Side-chain substitutions in a nanobody designed against a GIY-YIG domain protein

The target was a GIY-YIG domain-containing protein from Alphaproteobacteria: MSESFLVNTGFLPVGSWRAAACRPHKAAWLRSQPGLYAFVIEHTVMYVGETVTLHRRLRNYGNRAFRNGNNAQRKVHVGIASSTAENIEVAIFARVVPGADKELLLPMQNALIQALQPPWNGTIR

The starting nanobody, numbered sequentially along its chain, was: QVQLVESGGGLVQAGGSLRLSCAASGATVSDLSMTWFRQAPGKEREFVAAVLRGGSITTYLPSVKGRFTISRDNAKNTVYLQMSSLKPEDTAVYYCGGAKRLLAFKVSEIDYWGQGTQVTVSS

Computed backbone of the complex, before any changes:
Amino acid sequence: MSESFLVNTGFLPVGSWRAAACRPHKAAWLRSQPGLYAFVIEHTVMYVGETVTLHRRLRNYGNRAFRNGNNAQRKVHVGIASSTAENIEVAIFARVVPGADKELLLPMQNALIQALQPPWNGTIR
Amino acid sequence: QVQLVESGGGLVQAGGSLRLSCAASGATVSDLSMTWFRQAPGKEREFVAAVLRGGSITTYLPSVKGRFTISRDNAKNTVYLQMSSLKPEDTAVYYCGGAKRLLAFKVSEIDYWGQGTQVTVSS
Repeated sequence: MSESFLVNTGFLPVGSWRAAACRPHKAAWLRSQPGLYAFVIEHTVMYVGETVTLHRRLRNYGNRAFRNGNNAQRKVHVGIASSTAENIEVAIFARVVPGADKELLLPMQNALIQALQPPWNGTIR
Repeated sequence: QVQLVESGGGLVQAGGSLRLSCAASGATVSDLSMTWFRQAPGKEREFVAAVLRGGSITTYLPSVKGRFTISRDNAKNTVYLQMSSLKPEDTAVYYCGGAKRLLAFKVSEIDYWGQGTQVTVSS
């Protein structure tokens, strides 16, 4: 259900993670592009993020240092780690927003979070 | 045919308030994502605030969040932008936009435009 909301708002599938790590297999067209991204399990949107560099941000989610090396544990990092440890596929969706900066991307992300209430947005308490 | 008409602009001192109105005809405002944009002299038109179609979800440019409030009055088929704590940098022509798509935040995503209303904030 919430996956169809992404498609209807201009998101496209761009890859997935299984097991410990993999990179988006169609990342070349995302190179140097700003936009929004989402992580989906079994058609449910788990997380919505924004970035001025889609390819780099999505690649960094696959890197061990990115997932293992921070002072605060984000729900999205825990969610990806537990899902891949259980061999659950995490689909990756993206919407390129050409020319956008943070001042445009943040309100777009905020609207999506309000609409979808993704469980991985936020930090662990 | 859809028409959007802005009103309520004017000259105001810094720290003051204005309420802009966007009256729609030819469409029901609740069926559109309604958006305010602004364009300062020499700059491109930029997103200010939106209320998504079909509901009450609102979102704002970070620099106006907490000072501006977008709202929709379905009985009057009108969208408002309540602006408070105005600053000289808020000086711009304000445009009302309407879109059939739910998430329409770029100029290119807007289907219907108003003519604009001038807001000038003096120090």

All structures were computer models, and the effects on binding were predicted by scoring their interfaces rather than measured.

The first variant, E109A in CDR3 of the nanobody, scored far below its parent, the starting design. E109 had formed a salt bridge with target R95, and alanine has neither the charge nor the reach to replace it. No reliable binding pose emerged, suggesting that this ion pair helped to anchor the loop.

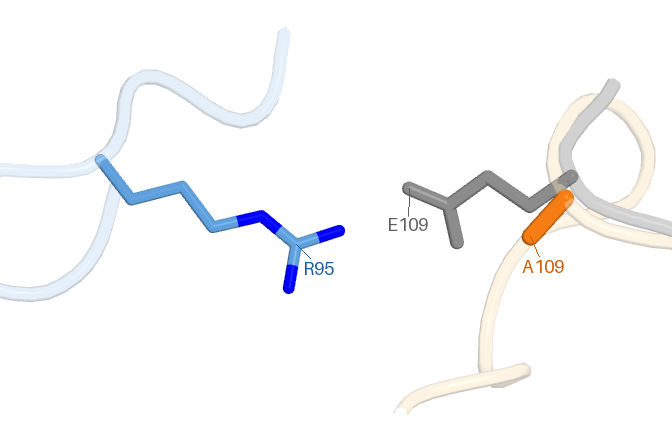
E109A near target R95, overlaid on the parent's pose, with the old side chain gray, the new one orange and target residues blue. These views use one predicted model apiece and draw its polar contacts as dashes; a bond that most other predictions lack is treated as absent in the text.

Combining I57T and T58N in CDR2 with L102T in CDR3 was predicted to impair binding severely. In the parent, I57 lay against target Q114 and A115, T58 made a backbone hydrogen bond to Q114, and L102 rested on target F5. The variant could not be placed with confidence. Lost nonpolar surface may have contributed, but no single substitution could be blamed.

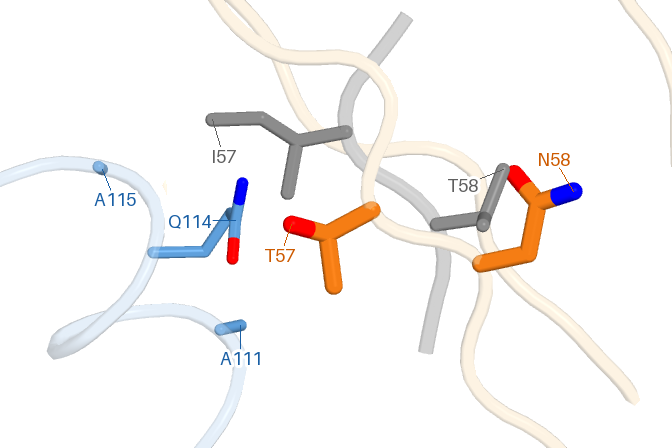
I57T and T58N with target A111, Q114 and A115.

With T59V in CDR2, the modelled interface deteriorated sharply. T59 had hydrogen-bonded to target N110 and the backbone of P107, while packing against P107 and A111. Valine is nearly the same shape as threonine but has a methyl in place of the hydroxyl, so the lack of a dependable pose pointed to a need for hydrogen bonding here.

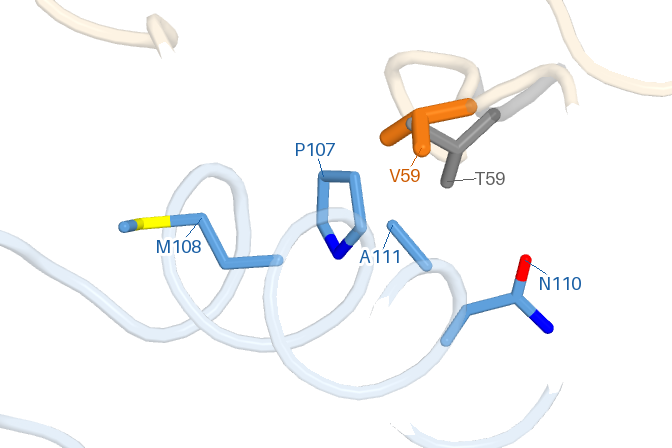
T59V overlaid on the parent's pose, with target P107, M108, N110 and A111.

L103F in CDR3 brought a large predicted loss. The nanobody's leucine had fitted against target T9 and L112. Phenylalanine is also hydrophobic, yet it gave no convincing pose, perhaps because a broad, rigid ring could not occupy the same space.

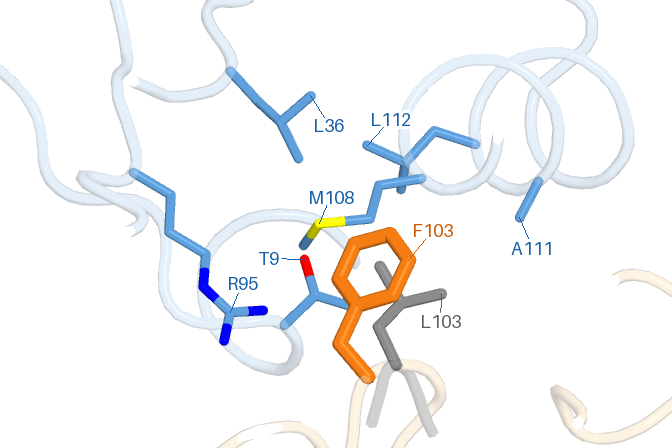
L103F with target T9, L36, R95, M108, A111 and L112.

The T59H variant was far inferior by the score, and its placement was uncertain. Histidine can form hydrogen bonds, but its ring holds the polar atoms farther from the main chain. It probably could not reproduce the short link from the threonine hydroxyl to the backbone of target P107.

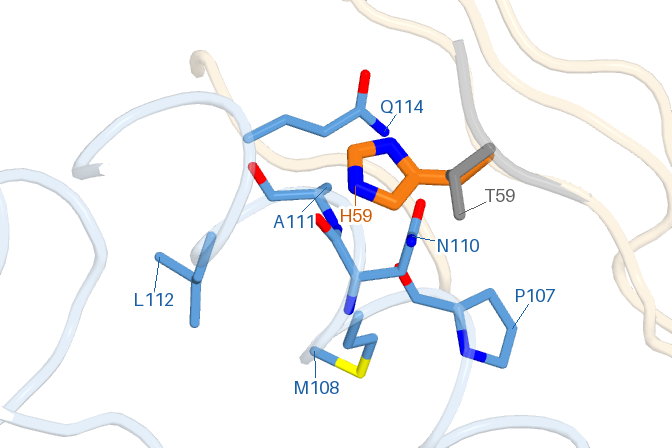
T59H overlaid on the parent's pose, with target P107, M108, N110, A111, L112 and Q114.

The CDR3 substitutions L102I, F105L and K106F together scored well below the parent. L102 had contacted target F5, and F105 had covered target L104, P107 and M108. K106 had packed on L104 and hydrogen-bonded to the backbone of target P98. The variant gave up both the ring at 105 and the amino group at 106, but without a trustworthy pose the individual effects remained unknown.

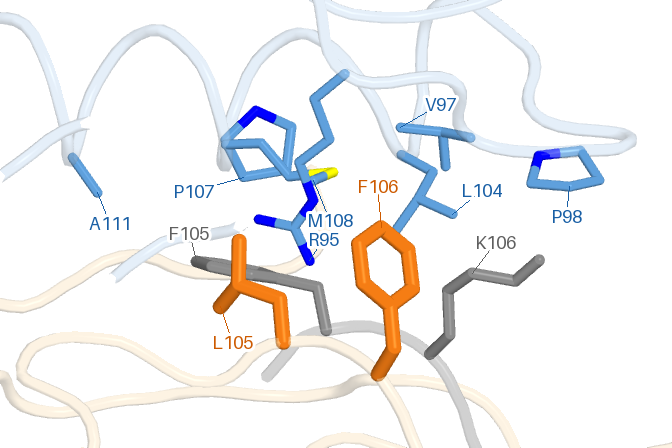
K106F and F105L with target R95, V97, P98, L104, P107, M108 and A111.

When T59S was combined with L102I and L103M, the modelled interface improved. S59 kept the hydrogen bond to the backbone of target P107 and still packed on that residue, although it lost the contacts with N110 and A111. I102 lay on target F5 as leucine had. M103 retained target T9 and L112 and also reached M108 and A111, plausibly because its unbranched chain could adapt to the surface.

Elsewhere, nanobody F105 gained contact with target A111, and framework E46 no longer sat close to the like-charged target E103. The gain could not be assigned to any one substitution, and all three passed into the new parent.

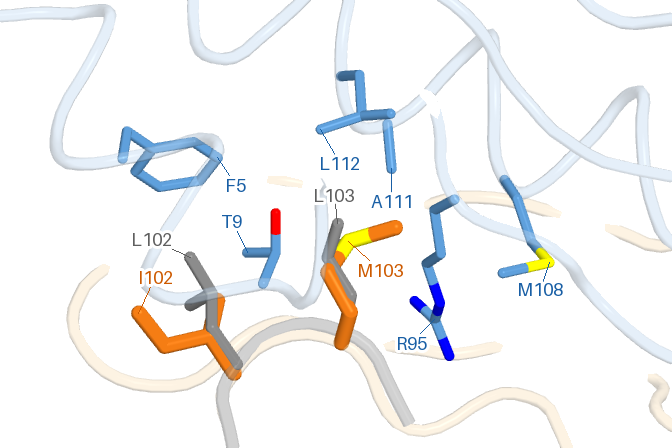
L103M and L102I with target F5, T9, R95, M108, A111 and L112.

F105Y in CDR3 was predicted to impair binding greatly. The parent's phenylalanine lay on a nonpolar patch formed by target P107, M108 and A111. Tyrosine adds only a hydroxyl, yet no reliable pose was found. That group may have been crowded, or buried without a hydrogen-bonding partner.

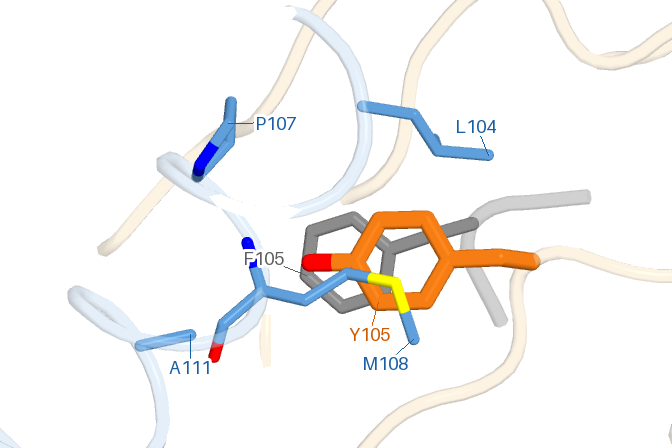
F105Y with target L104, P107, M108 and A111.

I102D produced a predicted gain. Aspartate packed against target F5 just as isoleucine had, while nanobody I57 lost a contact with target A111 and nanobody K106 lost one with target L104. These changes did not explain the gain, although the result suggested that position 102 did not need a hydrophobic side chain. D102 was carried forward.

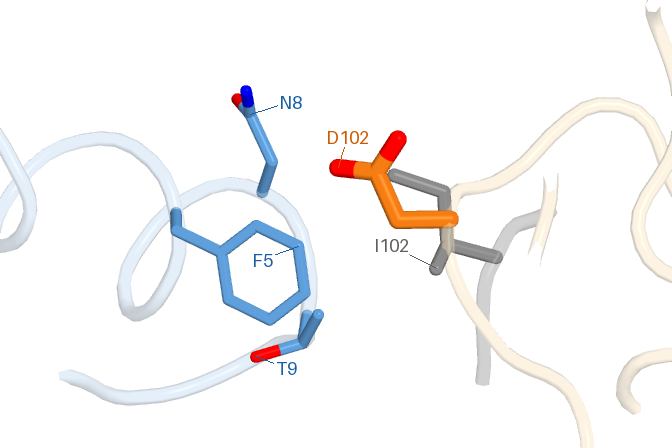
I102D with target F5, N8 and T9.

M103V scored far below this parent and yielded no credible pose. Here the methionine lay against target T9 and L112. Valine is shorter than either methionine or leucine and branches next to the backbone, so it may have been unable to reach the same surface.

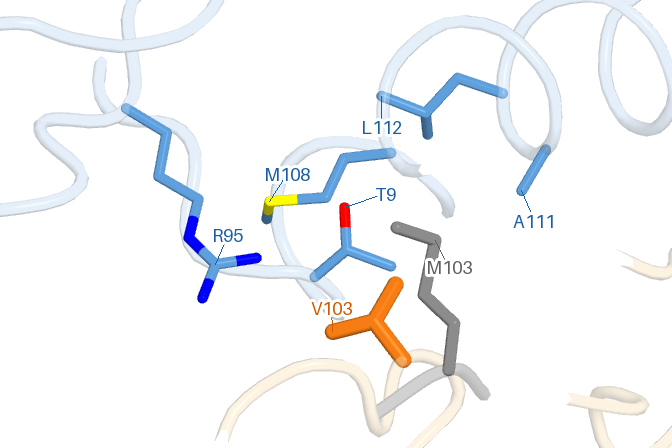
M103V overlaid on the parent's pose, with target T9, R95, M108, A111 and L112.

A variant with L52V, I57N and T58R, all in CDR2, showed a heavy predicted loss. L52 had packed on target A111 and I57 on Q114 and A115, while T58 supplied the backbone hydrogen bond to Q114. The substitutions shortened one nonpolar side chain, made another polar and introduced a bulky charge. Any of these might have unsettled the loop against the target helix, and the model was too uncertain to distinguish them.

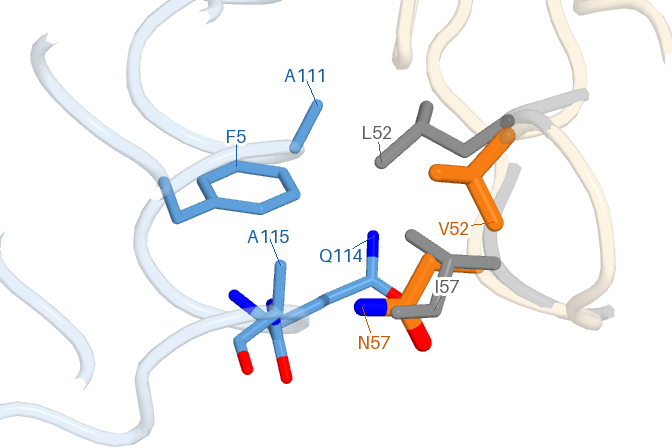
I57N and L52V overlaid on the parent's pose, with target F5, A111, Q114 and A115.

D102E left the score essentially unchanged. Glutamate kept the negative charge and the contact with target F5, so the site appeared to tolerate an extra methylene without benefiting from it. The parent kept D102.

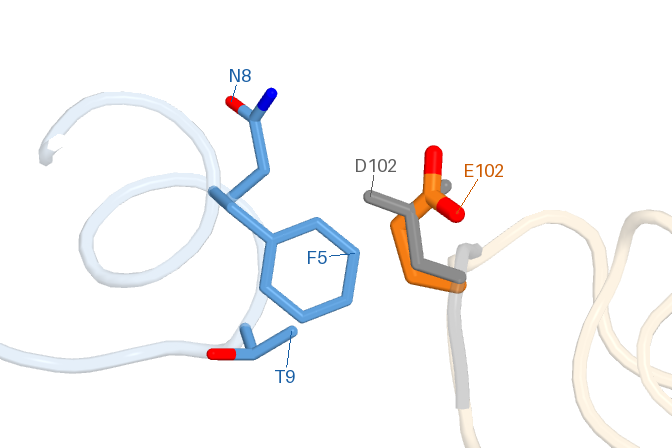
D102E with target F5, N8 and T9.

The modelled interface deteriorated badly with M103Y. In place of the flexible chain that had met target T9 and L112, tyrosine offered a rigid ring with a polar tip, and no dependable pose resulted. Together with the phenylalanine and valine variants, this suggested a site suited to a fairly long aliphatic side chain.

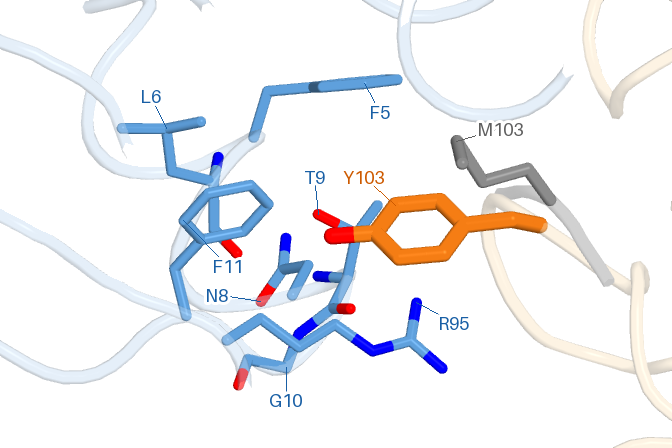
M103Y overlaid on the parent's pose, with target F5, L6, N8, T9, G10, F11 and R95.

K106T in CDR3 was superior to the parent by the score. The lysine had packed on target V97, whereas threonine only grazed target R95, V97 and L104. Added packing therefore did not account for the gain. Removing a positive charge from the neighborhood of R95 may have helped, though this was only an inference. T106 was retained.

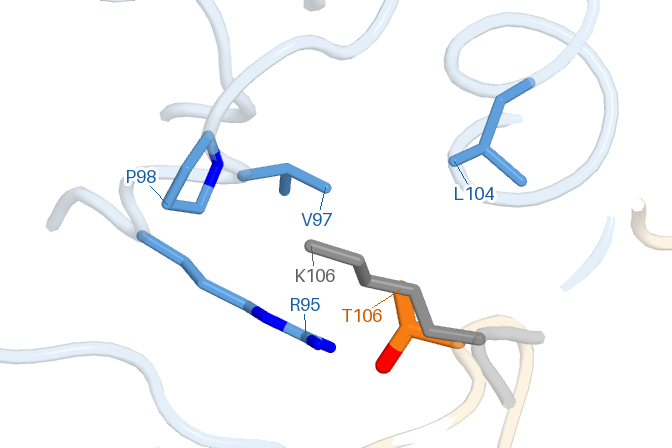
K106T with target R95, V97, P98 and L104.

Together, I57L, D102S and M103G were predicted to weaken binding drastically, and the variant could not be positioned reliably. I57 had contacted target Q114 and A115, D102 target F5, and M103 target T9 and L112. Removing the side chain at 103 was a plausible cause, given that position's sensitivity, but the other substitutions could also have contributed.

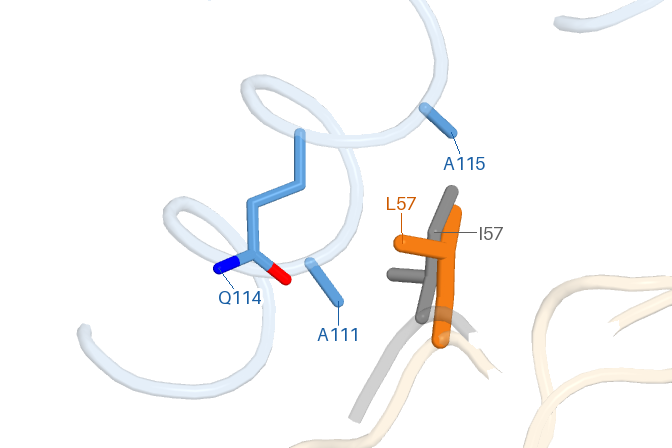
I57L with target A111, Q114 and A115.

The best design overall carried T59S, L102D, L103M and K106T. It scored far above the starting nanobody, and its interface was predicted with confidence: QVQLVESGGGLVQAGGSLRLSCAASGATVSDLSMTWFRQAPGKEREFVAAVLRGGSITSYLPSVKGRFTISRDNAKNTVYLQMSSLKPEDTAVYYCGGAKRDMAFTVSEIDYWGQGTQVTVSS

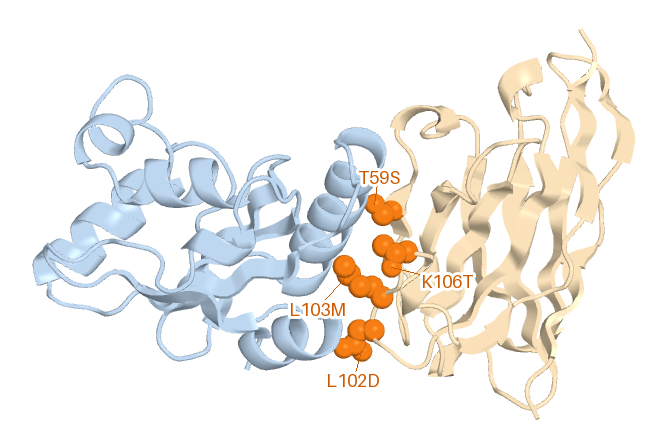
The final complex, with the target pale blue, the nanobody pale orange and the side chains that differ from the start shown as orange spheres.

The predictions favored a binder that covered the target's helical surface from E103 to A115 and reached across to F5, T9 and R95. The clearest preferences on the nanobody were glutamate at 109 to pair with target R95, phenylalanine at 105 over target P107, M108 and A111, and methionine or leucine at 103 against target T9 and L112. Position 59 suited a small hydroxyl side chain, serine or threonine, bonded to the backbone of target P107. An acidic residue was preferred to isoleucine at 102, beside target F5, and threonine to lysine at 106.

Nanobody L52 and I57 supplied packing against target A111, Q114 and A115, and T58 a backbone hydrogen bond to Q114, although none was varied alone. Framework F47, L61 and P62, which were never varied, covered target E103, L104 and P107. The models disfavored removing the salt bridge at 109, placing valine or histidine at 59, adding a hydroxyl to the ring at 105, and using either an aromatic ring or the short valine at 103.